Swaps in a minibinder against the acetolactate synthase small subunit

The target is the small subunit of acetolactate synthase from Bacilli.

Target sequence: MQQHTISVLVNDQPGVLTRVATLFGQRGFNIDSITVGGTEEQGLSRMIISTGGDDRQINQLMKQLHKLIDVISVTNLSENPFVSRELALIKVTASPSQLAELNGIVEPFRAAIVDVGPSSLIVQVTGDTEKIDALLVLLQSYGVIELTRTGSVAMARSIVPVTAAATV

Starting binder sequence: GRERLEPIPTVTVTLRRGGRTVTYNWNFYRVTDDDGRSYYVATISSDDTPAETRELPSDGDLTSIDFVIMALEAFEEIRRAS

Predicted complex (target, then binder):
Amino acid sequence: MQQHTISVLVNDQPGVLTRVATLFGQRGFNIDSITVGGTEEQGLSRMIISTGGDDRQINQLMKQLHKLIDVISVTNLSENPFVSRELALIKVTASPSQLAELNGIVEPFRAAIVDVGPSSLIVQVTGDTEKIDALLVLLQSYGVIELTRTGSVAMARSIVPVTAAATV
Amino acid sequence: GRERLEPIPTVTVTLRRGGRTVTYNWNFYRVTDDDGRSYYVATISSDDTPAETRELPSDGDLTSIDFVIMALEAFEEIRRAS
């Protein structure tokens, strides 16, 4: 089962977000994350949805999503090079005496300790899902008390056309 | 023993409110204790509020879609109130 990053552009009317999510469920898909935000155009929202499924199942789902009222476009970003970023805040069990040790663990991830309490610390990390998951594995030995993550924002990388005729 | 946190869906939604943008975030987890019993929690936050974690009522196995719908319905209530 492959992971897919699906971009759904919607006219942001009441209920459209729920209808998109409901269709995933009706077709038997799980959702690992949804990140929704505004776009460069007023009234439109973009949903970035992480889900698993085989390619044929995903293509069928995408066709069904296109048929929903207020869905403007559906793109499987995973089919082409794309950029994604997610922020996570991770609270771990630690005393202030462990600060240097934890800085040594988080620094290679370009993560930072952003809060220090008497029995816990908070680590901030930004990156793709793989990077955040890798840091979480290392921090498990301290005990993860609390985790908040945003889900990914994502967009296709720039593509330079190589076949376009100059006179068109 | 230490409880195990198994993440399930994350939902993040951004709302424009009075000329500023506020981001709302739901993180859902299955927590499994040392006896193998499990329950669900949600961590809820926004730009203006610290994270708050609550145990969710559970009458059976819930799917990621159930949690996503819970979050999106809560967001619609927030949007309607604004």
């Amino acid at each position: 089962m492959q992971q897919h990053t699906i971009s759904v552009l919607v006219n942001d009317q009441p209920g459209v977000l729920t209808r998109v999510a409901t269709l995933f469920g009706q077709r038997g898909f799980n959702i690992d994350s949804i990140t929704v935000g505004g776009t460069e155009e007023q009234g439109l929202s973009r949903m970035i949805i992480s889900t698993g499924g085989d390619d044929r199942q995903i293509n069928q789902l995408m066709k069904q999503l296109h048929k929903l009222i207020d869905v403007i476009s559906v793109t499987n970003l995973s089919e082409n090079p794309f950029v994604s970023r997610e922020l996570a805040l991770i609270k771990v069990t630690a005393s202030p005496s462990q600060l240097a040790e934890l800085n040594g663990i988080v620094e290679p991830f370009r993560a930072a300790i952003v809060d220090v309490g008497p029995s816990s610390l908070i680590v901030q990390v930004t990156g793709d899902t793989e990077k955040i998951d890798a840091l979480l594995v290392l921090l498990q030995s301290y005990g993860v008390i609390e985790l908040t993550r945003t889900g990914s924002v994502a967009m296709a990388r720039s593509i330079v056309p190589v076949t376009a005729a100059a006179t068109v | 023993g230490r409880e195990r946190l198994e993440p399930i869906p994350t939902v993040t939604v951004t709302l424009r409110r009075g000329g500023r943008t506020v981001t709302y975030n739901w993180n859902f987890y299955r927590v499994t204790d040392d006896d193998g019993r499990s329950y669900y929690v949600a961590t809820i936050s926004s730009d203006d509020t610290p994270a708050e974690t609550r145990e969710l009522p559970s009458d059976g196995d819930l799917t990621s879609i159930d949690f996503v719908i819970m979050a999106l319905e809560a967001f619609e209530e927030i949007r309607r109130a604004s």

Every structure and binding effect described here is a computer prediction, not a measurement.

The first mutant is F75Q, in the binder's helix, where the phenylalanine rests on target L17. With this swap, the predicted hold on the target is essentially unchanged. Q75 finds no lasting partner, so the ring's contact seems dispensable. The starting sequence remains the working design.

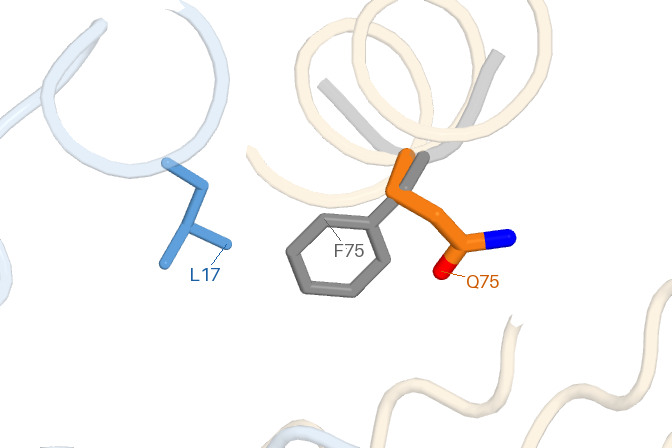
F75Q beside target L17, with the old side chain in gray, the new one in orange and target residues in blue. Dashes in these pictures mark polar contacts in a single prediction; the text follows the consensus of the predictions, so the two can differ.

E3R reverses a charge in the binder's N-terminal loop, where the glutamate has no stable contact. If tested, it should come out ahead of the working design. R3 only grazes target V144, but binder L5 now packs against target I145 and E146, and binder P7 against L147, while binder S64 loses its hydrogen bond to N30. The benefit probably comes from seating the whole N-terminal segment. E3R is carried forward.

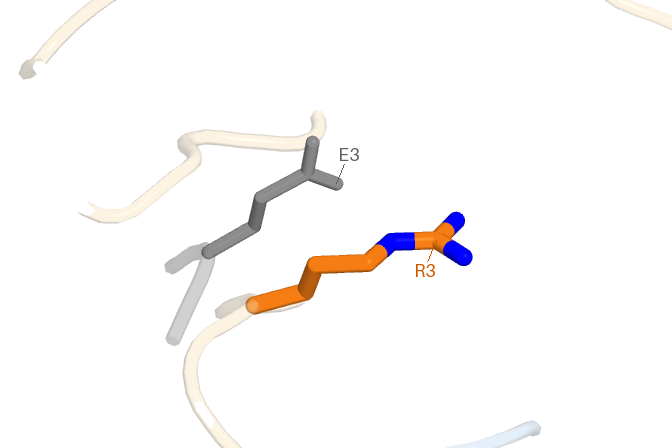
E3R, with no target residue near enough to draw.

T12W+N27M alters two binder strands. T12 pairs its backbone with target I34 and V36, packs on T35 and hydrogen-bonds to the backbone of T150. N27 lies against T148 and R149 and bonds to the R149 backbone. Together, the swaps give a predicted affinity that is severely compromised. W12 keeps only the I34 pairing and some packing on T150, M27 merely brushes L147, and binder L5 comes off target V144 to E146. Larger, less polar side chains likely disrupt a close hydrogen-bonded fit, though neither swap can be blamed alone.

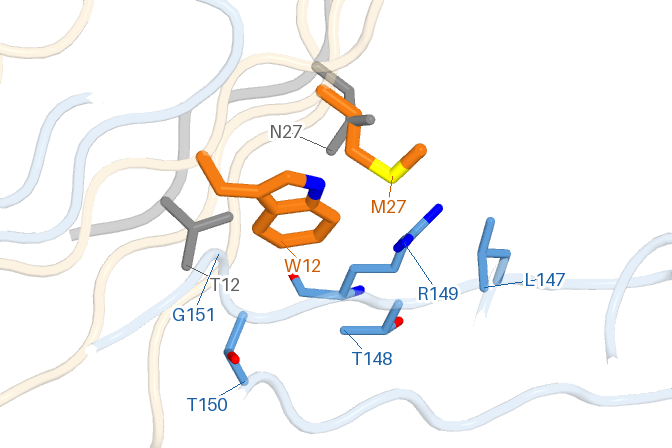
T12W+N27M near target L147 to G151, with the old binder superimposed on the new pose.

G1A+L5E changes the binder's N-terminal segment. G1 makes a backbone hydrogen bond with target Y142, while L5 makes one to Q140 and packs on V144, I145 and E146. In silico, the pair should lower affinity. Neither new residue holds a contact, and binder P7 leaves L147. A glutamate plausibly suits this largely nonpolar stretch poorly, especially beside E146, but the loss of glycine's flexibility may also count.

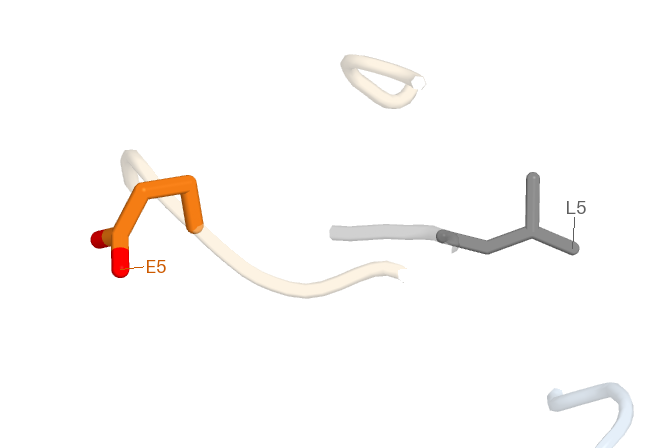
L5E, with the old binder superimposed on the new pose and no target residue near enough to draw.

L5K+L72Y replaces that same leucine and a second one, in the binder's helix, that packs on target L17. The modelled interface is likely far worse than the working design's. The binder cannot be placed reliably, so there are no new contacts to read. A charge at position 5 or a bulky ring at 72 could each be responsible.

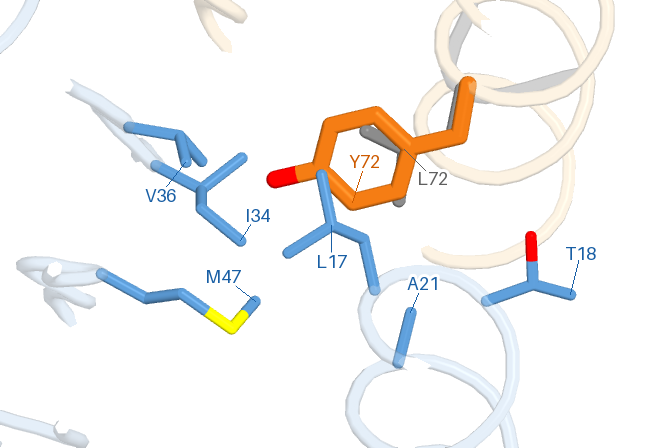
L72Y with target L17, T18, A21, I34, V36 and M47.

P9A+D33E combines a swap in the binder's first strand, where P9 grazes target I31 and D32, with one at binder D33, which has no steady contact. With these swaps, the predicted hold tightens. A9 and E33 behave much like their predecessors, but binder T10 gains target G151, I65 gains N30 and I69 gains A21, while P7 and F75 lose their packing. Removing proline may let the strand settle beside the target's, though the two effects are not separated. Both swaps join the working design.

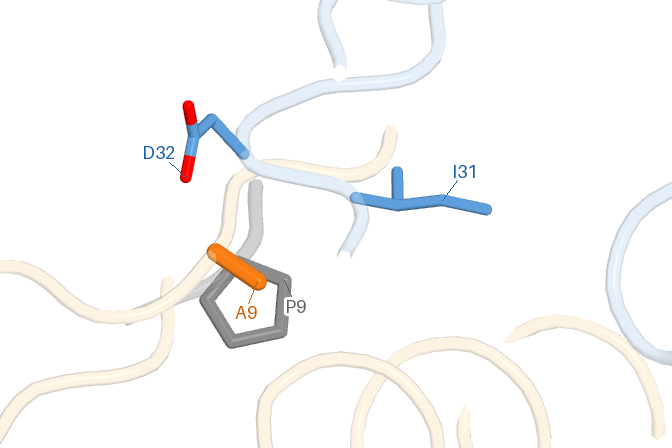
P9A beside target I31 and D32.

In R2Y+E73S, binder R2 starts out hydrogen-bonded to the backbone of target S141, and helix residue E73 just reaches T18. If tested, this mutant should finish about level with the working design. Y2 packs on S141 and G143, perhaps making up for the lost bond, and S73 stays at the fringe of T18. The working design is retained.

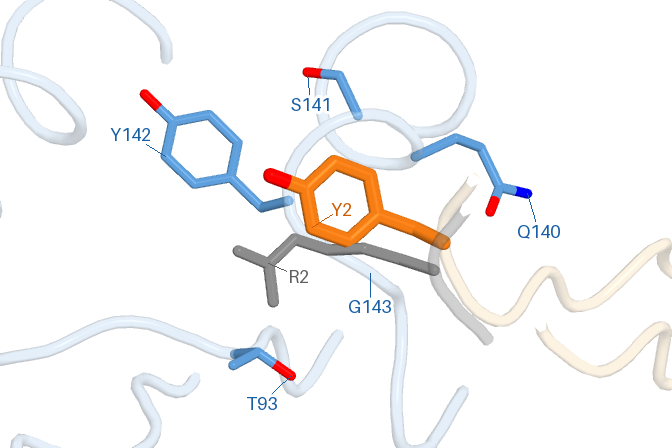
R2Y with target T93 and Q140 to G143.

I65R affects a helix residue that packs against target F24, G25, N30 and I31. Introduced into the binder, it gives a weaker predicted affinity. R65 keeps only G25, binder I69 loses T18, and binder T10 loses S33 and G151. A branched hydrocarbon probably fills this patch in a way that a long, charged side chain cannot.

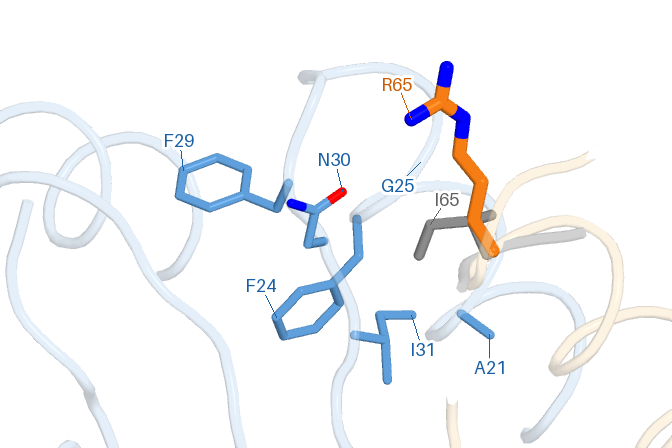
I65R among target A21, F24, G25 and F29 to I31.

R79Y replaces an arginine near the end of the binder's helix that forms a salt bridge with target D12. In silico, it should not appreciably alter affinity. Y79 makes no stable contact, but binder R17 takes over the bridge to D12, which may hide the cost. The swap is not kept.

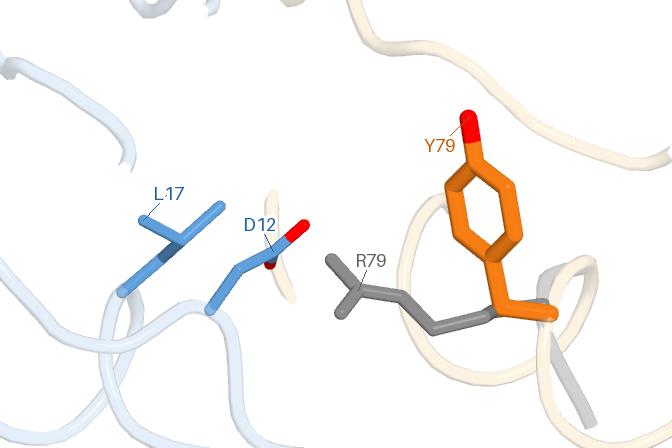
R79Y near target D12 and L17.

R4S shortens a side chain at the start of the binder's first strand that lies against target Q140. The predicted interface is likely as good as the working design's. S4 gives up the contact, suggesting that it contributes little, and the working design keeps R4.

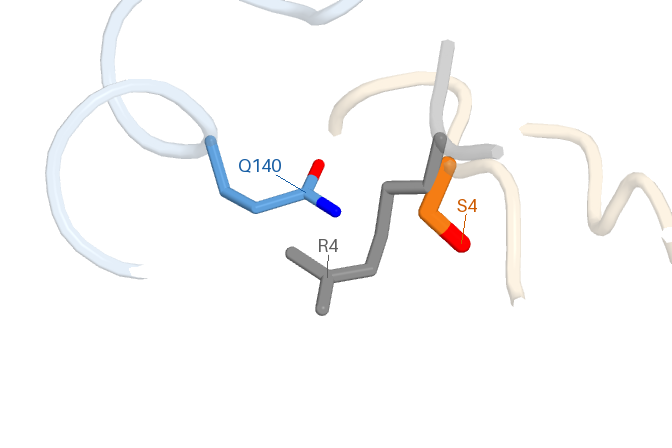
R4S beside target Q140.

Y29A+I44T trims residues in the binder's second and third strands. Y29 lightly touches target L147, and I44 has no steady contact. With this pair, the computed hold grows firmer. Neither new residue engages the target, yet binder L5 and P7 now both pack on L147, and binder T53 hydrogen-bonds to E146. Removing the ring may make room around L147, although I44T could contribute through the binder's own fold. Both swaps are carried forward.

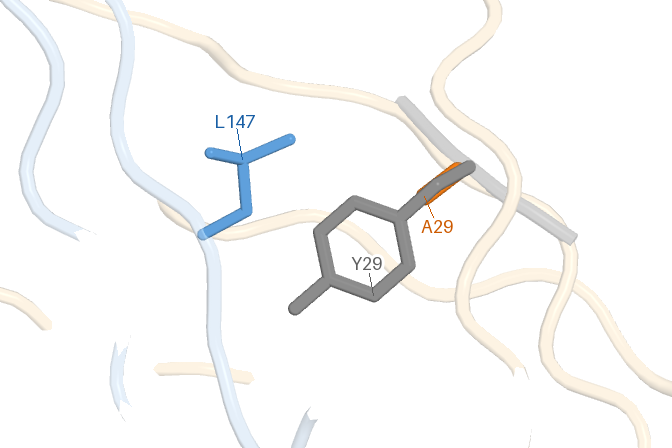
Y29A beside target L147.

A9F enlarges the first-strand alanine that grazes target I31 and D32. If tested, it should fall far behind the working design. F9 packs on I31, D32 and S33, but binder R3 loses its hydrogen bonds to V144 and binder R2 leaves Y142. The ring seems to gain local contact at the price of shifting the N-terminal segment out of place.

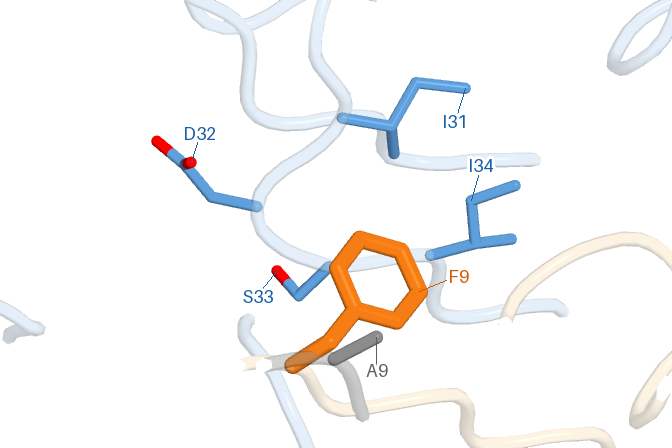
A9F beside target I31 to I34.

R2T+L72I changes binder R2, which bonds to the backbone of target S141 and packs on S141 and Y142, along with the helix leucine on target L17. The pair gives a predicted affinity that is conserved. T2 only skims S141 and G143, while I72 keeps L17 and adds T18. A similarly sized aliphatic residue appears sufficient at 72. Neither swap is adopted.

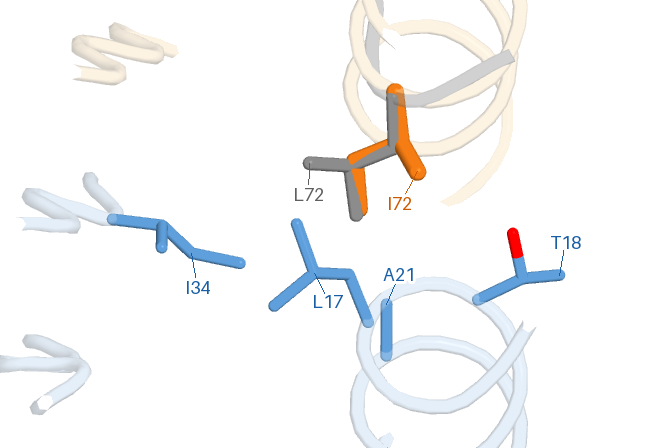
L72I with target L17, T18, A21 and I34.

T21A+V68A shrinks binder T21, a strand residue without a stable contact, and helix residue V68, which packs on target I31 and I34. In silico, affinity should stay about the same. A21 of the binder likewise makes no contact, and A68 keeps only I31. Binder V11 picks up I34, possibly compensating. The working design stands.

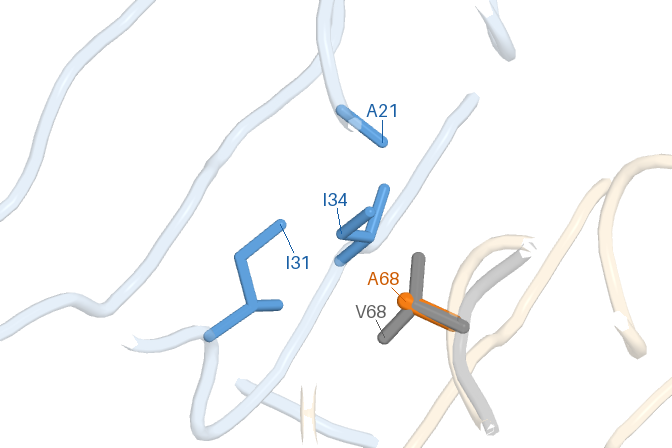
V68A with target A21, I31 and I34.

T14S+E76D makes two conservative swaps. Binder T14 pairs its backbone with target V36, and helix residue E76 brushes P14 and G15. The modelled interface is likely on a par with the working design's. S14 preserves the pairing, which does not directly use the side chain, and D76 hydrogen-bonds to the G15 backbone without evident benefit. The pair is set aside.

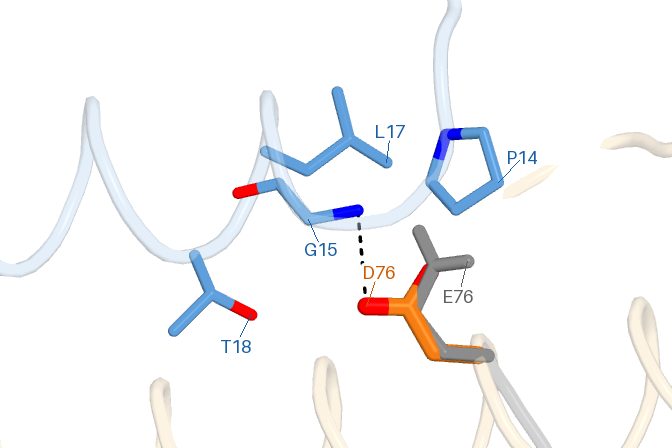
E76D with target P14, G15, L17 and T18.

R2A+N25H removes binder R2's side chain from target S141 and Y142 and replaces N25, a second-strand residue bonded to the backbone of R149. With both swaps, the predicted hold is about unchanged. A2 lightly touches Q140 to G143, and H25 packs on T150 instead. Neither original hydrogen bond looks essential, and the working design stays as it is.

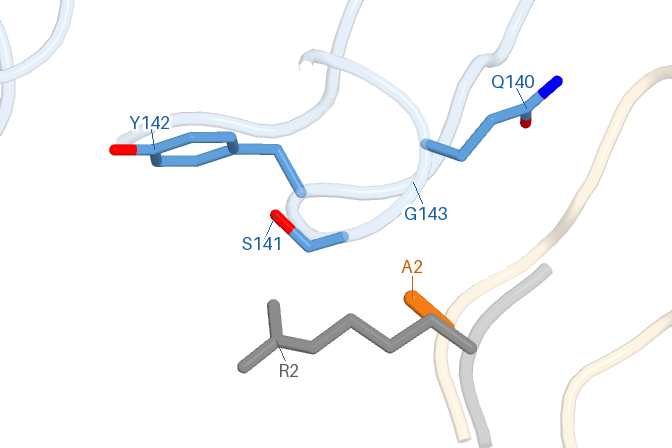
R2A beside target Q140 to G143.

A9V+L72Q returns to the binder alanine beside target I31 and D32 and the leucine on L17. If tested, it should rank behind the working design. V9 packs on I31 and D32, and Q72 still meets L17, but binder R2 loses Y142, T10 loses S33 and I65 loses N30. Bulk at 9 would echo A9F, but a polar amide against L17 could be equally responsible.

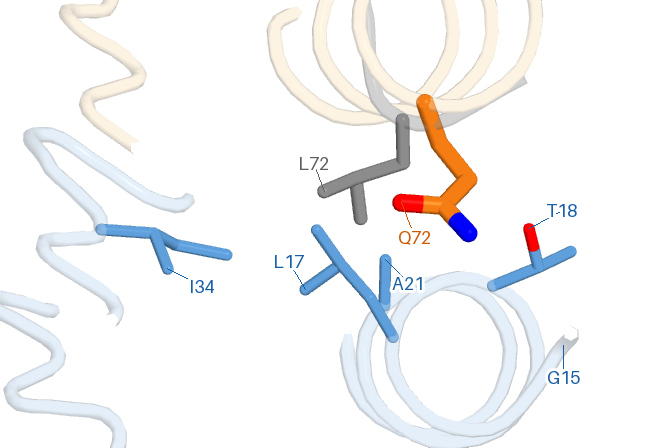
L72Q with target G15, L17, T18, A21 and I34.

The best design overall carries E3R+P9A+Y29A+D33E+I44T. It is predicted to bind far better than the start, with a confidently modelled interface.

Final binder sequence: GRRRLEPIATVTVTLRRGGRTVTYNWNFARVTEDDGRSYYVATTSSDDTPAETRELPSDGDLTSIDFVIMALEAFEEIRRAS

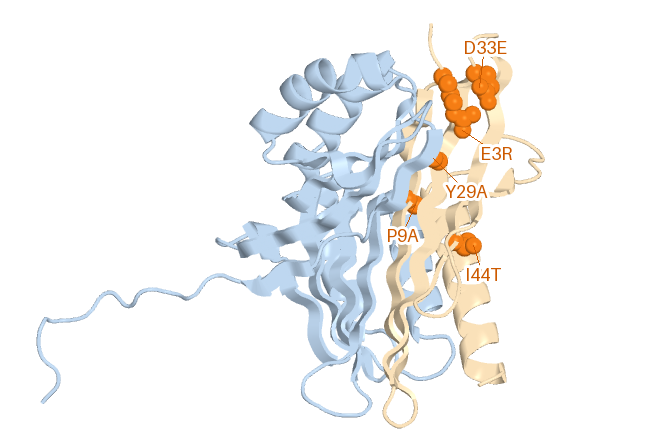
The final complex, with the target in pale blue, the binder in pale orange and side chains that differ from the start as orange spheres.

The predictions favor a binder that pairs a strand with target D32, I34 and V36 through binder positions 10, 12 and 14. Small hydroxyl-bearing residues suit these sites, with T12 and nearby N27 also bonding to the backbone at target T150 and R149. The helix is best left with isoleucine at 65 against F24 and I31, I69 against T18 to T22, and leucine or isoleucine at 72 against L17. In the N-terminal segment, the models prefer arginine to glutamate at 3, along with L5 and P7 seated around target L147, perhaps helped by a small residue at 29.

The predictions argue against a bulky residue at 9, where alanine serves well, and against arginine at 65. On the less certain evidence of paired swaps, they also disfavor a charge at 5, large hydrophobic replacements at 12 and 27, and tyrosine or glutamine at 72. Binder positions 2, 4, 14, 21, 25, 68, 73, 75, 76 and 79 appear tolerant of the swaps tried.